# A minibinder against an Aeromonas phosphoribosyltransferase

The binder covers a surface of this Aeromonas phosphoribosyltransferase made of an exposed β-strand, the helix beside it and a neighboring stretch of loop and helix. All structures here are models, and every effect on binding comes from a calculation rather than an experiment.

Target sequence: MMDFKNSTCRGHQRSINYFGNMLIQKVESYIRRAPSGVIRLVDTPVQIAIVPSHSAGHVSPALLEIAKMLQRRHQLVILNPLLCRTVDVPSAHKDNGDRSIPHHMATIRVLLGNLLPNIPVILIDDVKTTGGSMSACYHLLKQAGASEIYPIALLETRYS

Starting binder, 72 residues: MKITIEEYEDDDGLDPDSGSGLVRFEPDDGGMSYDILYVNASLEAIAQAFKDQEDDEVFREFYEEFRKEFLQ

The two are predicted to dock like this:
């Protein structure tokens, strides 16, 4: 990801701003399509869940910044952490790593004290690093009682 | 699987082979829909990103279905 992770601070910030603005527009479209049919974005709370990295206790700073952009735009965005990786999982290549959904589900915990089950969850991740974690987080949040979950993974690439 | 692409008009795009938008993967069985929000990526670059994640059977399926639908 040239400008998202490996660029200068200036290029990195432009990628974050671009993703954030696009994500804001997409979240607004999700809320308009909620089954209630009358939800207006300015009055609708949403919760942000960030798929944790493979290192225990860590989340992507870029994803966190994008989540903060959403909150600055819409003050009813709730950023209380919902997911935490409890033990490192290997970034092992495919021959030696267990990147299965059940393994990810065993190493990620839902922070139940922060989860509001009737508030929609926007679940965000990065395609290049998910490794099955997005699907695991979706299932964990459903098991914990989240009623609406909107998974969105981010991708920016320009390589030959 | 149903795949749709929603492209955004982007005045900041300088590379004619790259664009921004959303790819949605909707399983036939009503399982989790998956949205990919892409920025400055060609269709080939999007497919390659899925292929790079092929250890994950979800992304392996995304790669095969995306390639079949949009890349000949």
């Amino acid at each position: 990801m040239m400008d998202f992770k490996n660029s200068t601070c200036r290029g990195h910030q432009r990628s974050i701003n671009y993703f954030g603005n696009m994500l804001i527009q997409k979240v607004e479209s999700y809320i308009r399509r909620a089954p209630s049919g009358v939800i207006r974005l300015v009055d609708t709370p949403v919760q942000i869940a960030i798929v944790p990295s493979h290192s225990a206790g860590h989340v992507s700073p870029a994803l966190l910044e994008i989540a903060k952009m959403l909150q600055r735009r819409h003050q009813l965005v709730i950023l209380n952490p919902l997911l935490c990786r409890t033990v490192d999982v290997p970034s092992a290549h495919k021959d030696n790593g267990d990147r299965s959904i059940p393994h990810h589900m065993a190493t990620i915990r839902v922070l139940l004290g922060n989860l509001l089950p009737n508030i929609p969850v926007i679940l965000i991740d990065d395609v290049k690093t998910t490794g099955g974690s997005m699907s695991a987080c979706y299932h964990l949040l459903k098991q914990a009682g989240a009623s609406e979950i909107y998974p969105i993974a981010l991708l920016e690439t320009r390589y030959s | 699987m149903k795949i749709t692409i929603e492209e955004y008009e982007d005045d900041d795009g300088l590379d004619p082979d790259s664009g921004s938008g959303l790819v949605r993967f909707e399983p036939d069985d009503g399982g989790m829909s998956y949205d990919i929000l892409y920025v400055n990526a060609s269709l080939e670059a999007i497919a390659q990103a899925f292929k790079d994640q092929e250890d994950d059977e979800v992304f392996r399926e995304f790669y095969e279905e995306f390639r079949k639908e949009f890349l000949q």

The binder's third strand pairs with the target's strand, D35 and L37 making backbone hydrogen bonds to target P151, A153 and L155. Binder L37 and V39 lie against the target helix carrying Y18, F19 and M22, while binder I36, I46 and A49 gather around target L155. Each mutant is built on, and compared with, the current lead, which is initially this design.

## The second strand and the loop at position 55

The mutant S18E with G21F is predicted to bind far worse. Binder S18 sits in a loop with no stable target contact, and G21, in the second strand, only grazes target M22. The mutant has no reliable pose, so contacts cannot explain the loss, though a ring may not fit where glycine sits.

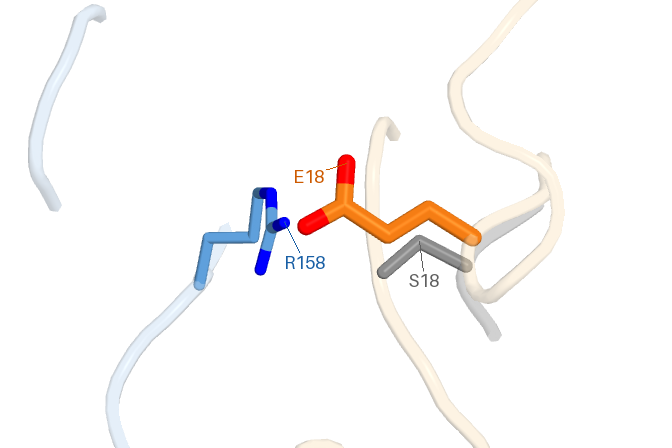
S18E near target R158, overlaid on the earlier pose, with the old side chain gray, the new one orange and target residues blue. In every panel, a dashed line is a polar contact in that particular model; the description keeps to bonds found in a majority of the models.

Pairing G21Y with D55R is also predicted to weaken binding greatly. Binder D55 is a loop residue at the fringe of target H93 and R99, and again no dependable pose emerges. The shared aromatic at 21 is a suspect, although arginine near R99 could also be unfavorable.

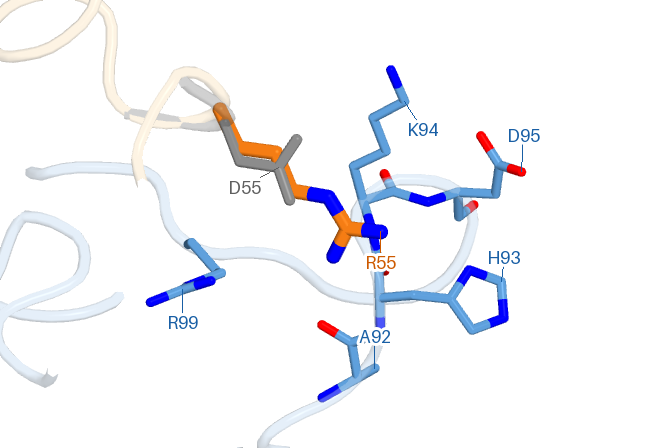
D55R overlaid on the earlier pose, near target H93, D95 and R99.

With Y38K and D55K, predicted affinity decreases. Binder Y38, in the third strand, rests on target L155, whereas lysine only brushes it, and K55 makes just a glancing contact with target N96. Losing the ring's packing or adding positive charge near target R99 could account for the drop. The starting design remains the current lead.

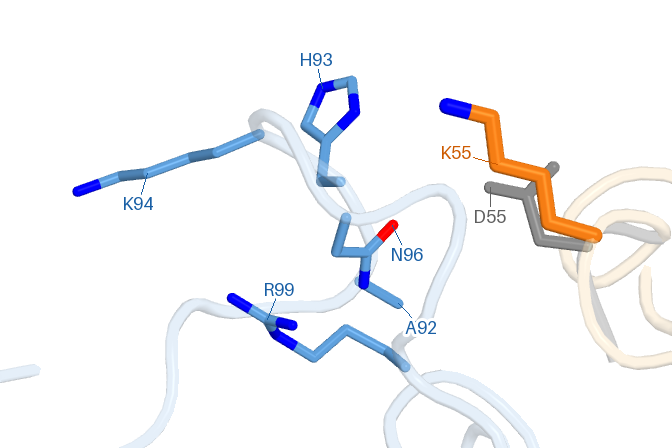
D55K with target H93, K94, N96 and R99.

## Packing around the target's strand

L22W with A49I is predicted to be harmful. In the binder's second strand, W22 keeps leucine's contact with target K26 and adds I152. In its first helix, I49 reaches beyond target L155 to V127 and K128. However, the pose shifts and binder D35 leaves target I152, suggesting that the extra bulk displaces the binder.

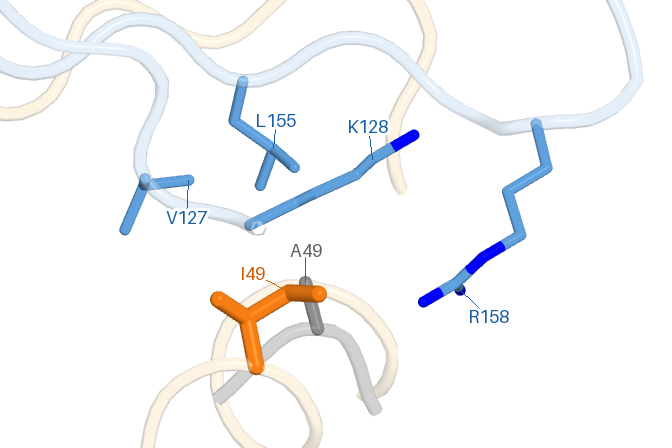
A49I with target V127, K128 and L155.

Predicted affinity decreases sharply for I36L with I46D, and the mutant cannot be placed with confidence. Both original isoleucines pack against target L155, and I36 also meets V127. Putting a charged aspartate in this nonpolar cluster is the likelier cause, but leucine also favors strands less than isoleucine does.

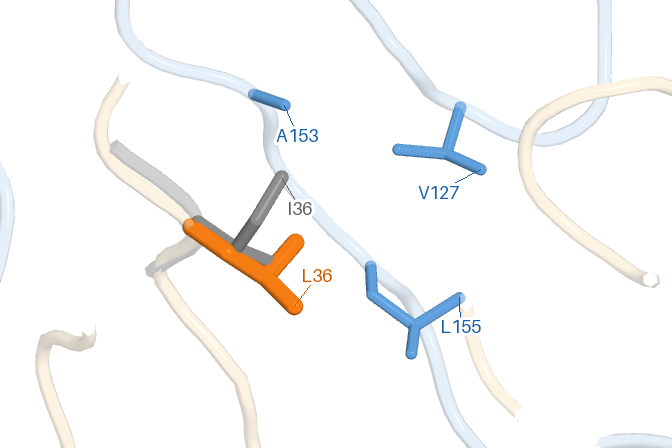
I36L with target V127, A153 and L155.

The combination of L37Y and E54D is predicted to bind worse. Binder position 54, in a loop, has no lasting target contact either way. Y37 preserves the backbone pairing and gains target F19, K26 and I152, but gives up L23, while binder D35 and I36 lose packing. The ring may be too large to sit between the target's helix and strand without disturbing its neighbors.

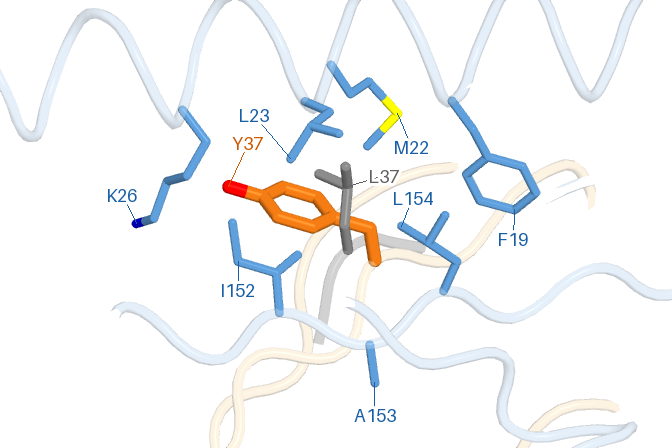
L37Y among target F19, M22, L23, K26, I152 and L154.

E6Y with G21L is predicted to weaken binding severely, leaving no trustworthy pose. Binder E6, in the first strand, has no regular contact to lose. Phenylalanine, tyrosine and leucine at 21 all accompany the same collapse, which suggests a need for glycine's small size or backbone freedom, though none is tested alone. The current lead is unchanged.

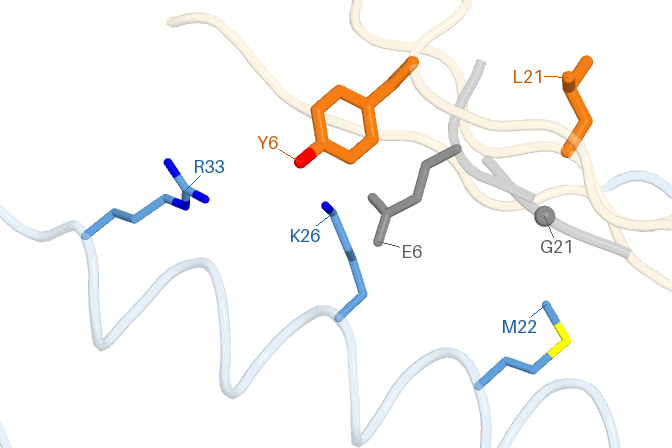
E6Y and G21L overlaid on the earlier pose, with target M22, K26 and R33.

## The face of the target's helix

S20N with V39W is predicted to strengthen binding. Binder N20 touches target Y18 and M22 just as serine does. W39 retains valine's contacts with Y18, F19 and M22 and extends to S15 and E156, although its backbone bond to L155 is absent in this model. The broad indole covering an aromatic patch plausibly supplies the gain, but the swaps are not separated. This mutant becomes the current lead.

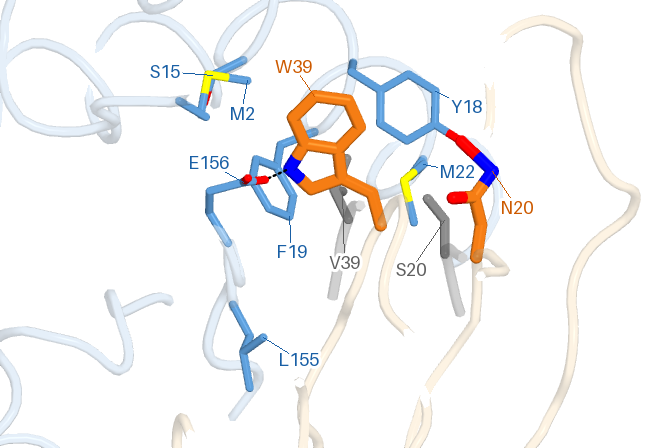
V39W and S20N with target S15, Y18, F19, M22 and E156.

L37I with Q53D leaves predicted affinity about the same. Binder I37 keeps leucine's packing and backbone bonds and adds target F19 and I152. In the binder's first helix, Q53 packs on target V127 and K128 and bonds to the K128 backbone, whereas D53 only skims T130, G131 and G132. Binder D56 gains a hydrogen bond to target S135, but I36 and F59 lose packing. Gains and losses may cancel, and neither swap is kept.

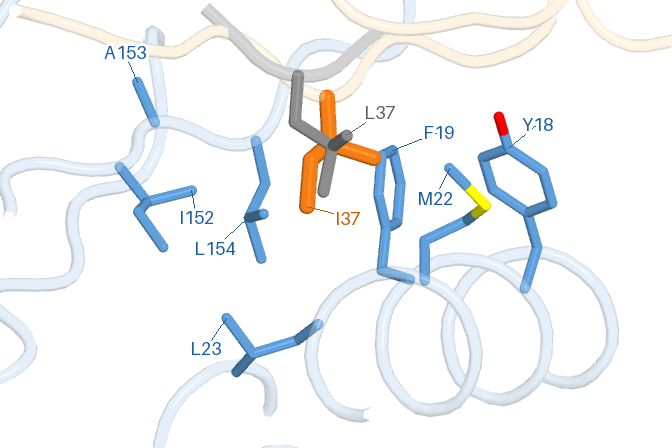
L37I with target F19, M22, L23, I152 and L154.

L37E with W39S is predicted to be very harmful. Both binder positions leave the target's helix, and the binder adopts a different pose, with E37 bonding to target S53 and H54, and S39 to T129 and S133. These polar contacts apparently cannot replace the nonpolar packing and strand pairing of the original site.

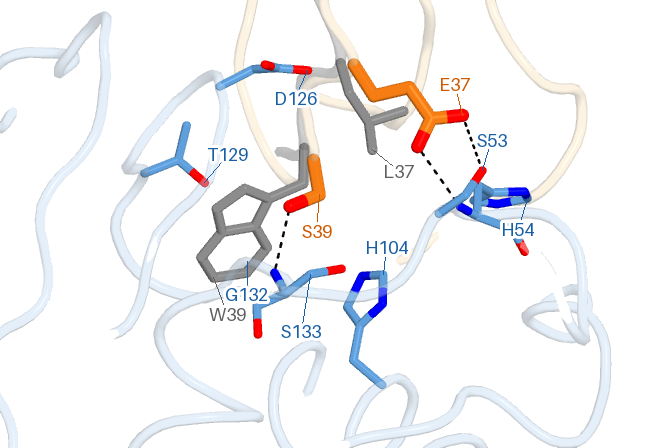
L37E and W39S, with the old binder overlaid on the new pose, near target S53, H54, T129 and S133.

The mutant L14I with A41R is predicted to be harmless, with no clear benefit. Binder loop position 14 stays out of steady contact. At the end of the third strand, R41 trades alanine's contact with target T157 for packing on L155 and a hydrogen bond to the E156 backbone. Binder I36 loses target L155 and binder L37 loses L23, perhaps offsetting this. The current lead stays.

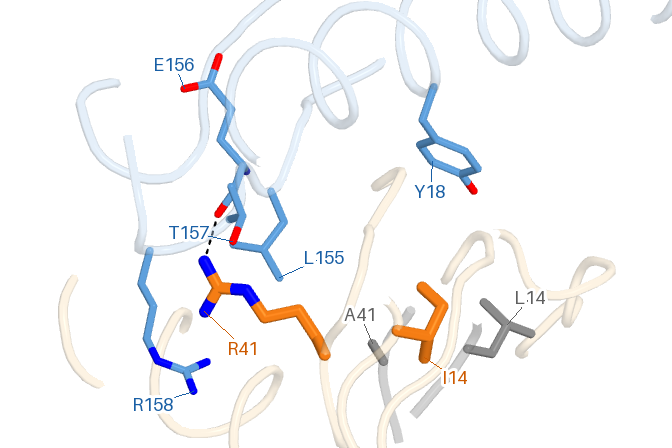
A41R and L14I with target L155, E156 and T157.

## The binder's helices and strand against the target's rim

For F50L with D55N, predicted affinity increases. Binder F50, in the first helix, packs on target L155, and D55 forms a salt bridge with target R99 in the current lead, yet neither replacement holds a steady contact. Elsewhere, binder W39 gains target R14 and D56 bonds to target S135. The swapped residues' contacts do not explain the improvement, which may reflect the binder settling differently. Both swaps are carried forward.

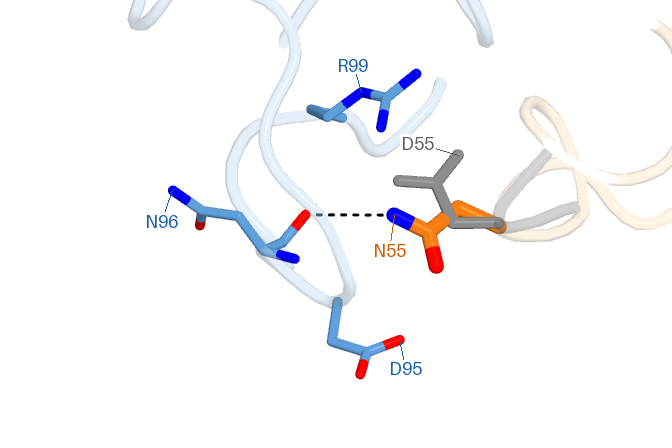
D55N, with the old binder overlaid on the new pose, near target D95, N96 and R99.

W39L with Q53N is predicted to bind worse. Binder L39 keeps most of tryptophan's partners but no longer reaches target R14, and binder Y38 loses a backbone hydrogen bond to target Y18. N53 retains glutamine's bond to the target V127 backbone and adds one to G131. Reduced coverage of the target's helix seems the likelier cost.

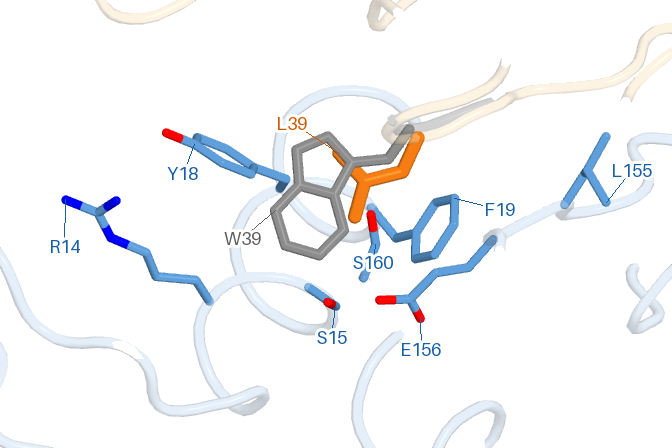
W39L with target R14, S15, Y18, F19 and E156.

Together, R24W and N55H are predicted to weaken binding. Binder R24, in the second strand, lies near the like-charged target K26, and tryptophan removes that pairing without making a stable contact. H55 packs on target R99 and G131 and bonds to the G131 backbone. These changes look favorable and do not explain the result, though binder I36 loses target L155.

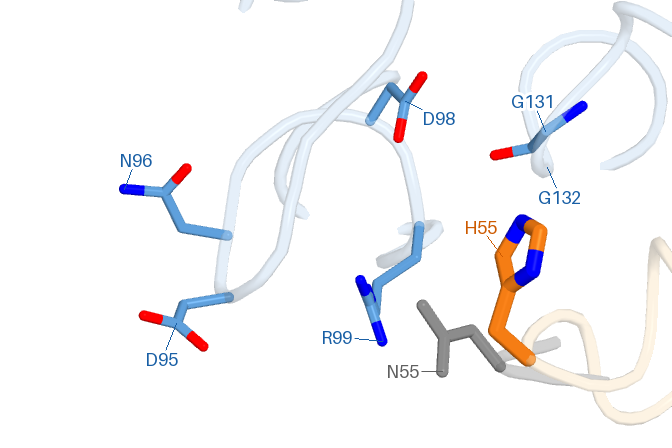
N55H with target N96, R99, G131 and G132.

L37F with W39T is likewise predicted to be harmful. Binder F37 adds target L23, K26 and I152, while T39 gains a backbone bond to T157 but gives up R14, S15 and E156. Binder Y38 again loses its bond to target Y18. The result fits both crowding at 37 and insufficient coverage at 39, and the current lead is retained.

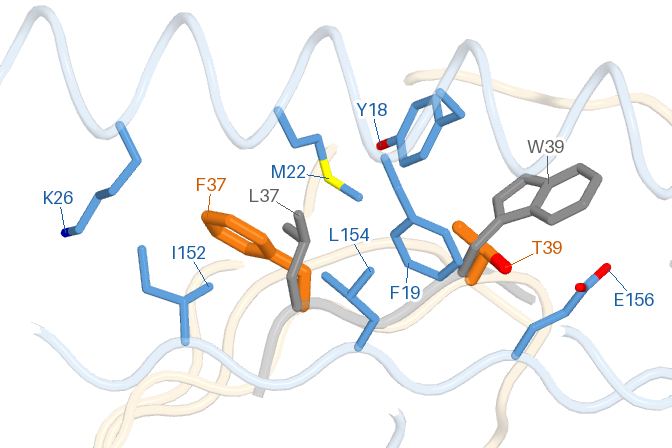
L37F and W39T with target Y18, F19, M22, K26 and I152.

Q53D with Y63W is predicted to be helpful. Binder D53 exchanges glutamine's bond to the target V127 backbone for one to S135, whose hydroxyl suits a carboxylate. Position 63, in the binder's second helix, has no stable target contact before or after, so any effect is presumably indirect. Q53D brings no predicted gain when paired with L37I in the earlier lead, so it cannot take sole credit. This mutant becomes the current lead.

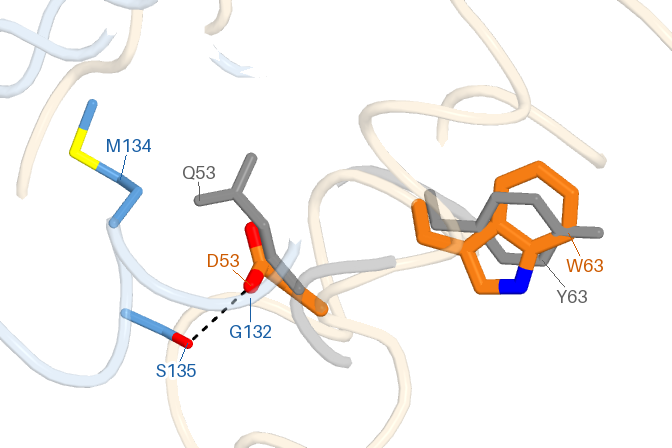
Q53D and Y63W, with the old binder overlaid on the new pose, near target G132, M134 and S135.

## The whole interface

The best design carries S20N, V39W, F50L, Q53D, D55N and Y63W. It is predicted to bind far better than the starting design, with a confidently modelled interface.

Final binder: MKITIEEYEDDDGLDPDSGNGLVRFEPDDGGMSYDILYWNASLEAIAQALKDDENDEVFREFWEEFRKEFLQ

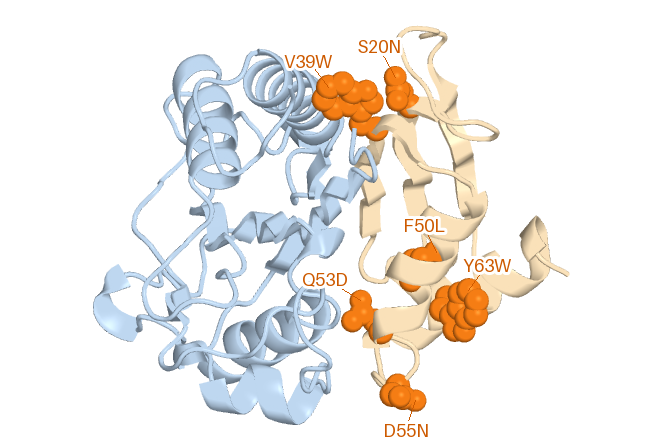
The final complex, with the target pale blue, the binder pale orange and side chains that differ from the start as orange spheres.

## What this target wants

The predictions favor a binder strand paired with target P151, A153 and L155. Binder position 37 suits a medium aliphatic side chain, leucine or isoleucine, between the target's helix and strand. Position 39 suits tryptophan, spread across target R14, S15, Y18 and F19, with binder Y38 and I46 covering target L155. At the rim of the best model, binder D35 forms a salt bridge with target K26, D53 and D56 hydrogen-bond to S135 and H139 respectively, and V58 and F59 pack on Y138.

The predictions argue against replacing binder G21 with a bulky residue, placing a ring or charge at 37, shrinking 39, or introducing a charge at 46 or a positive one at 55. Since every swap comes paired with another, these preferences are inferences. Added contacts alone are a poor guide, especially when the surrounding packing is lost to make room for them.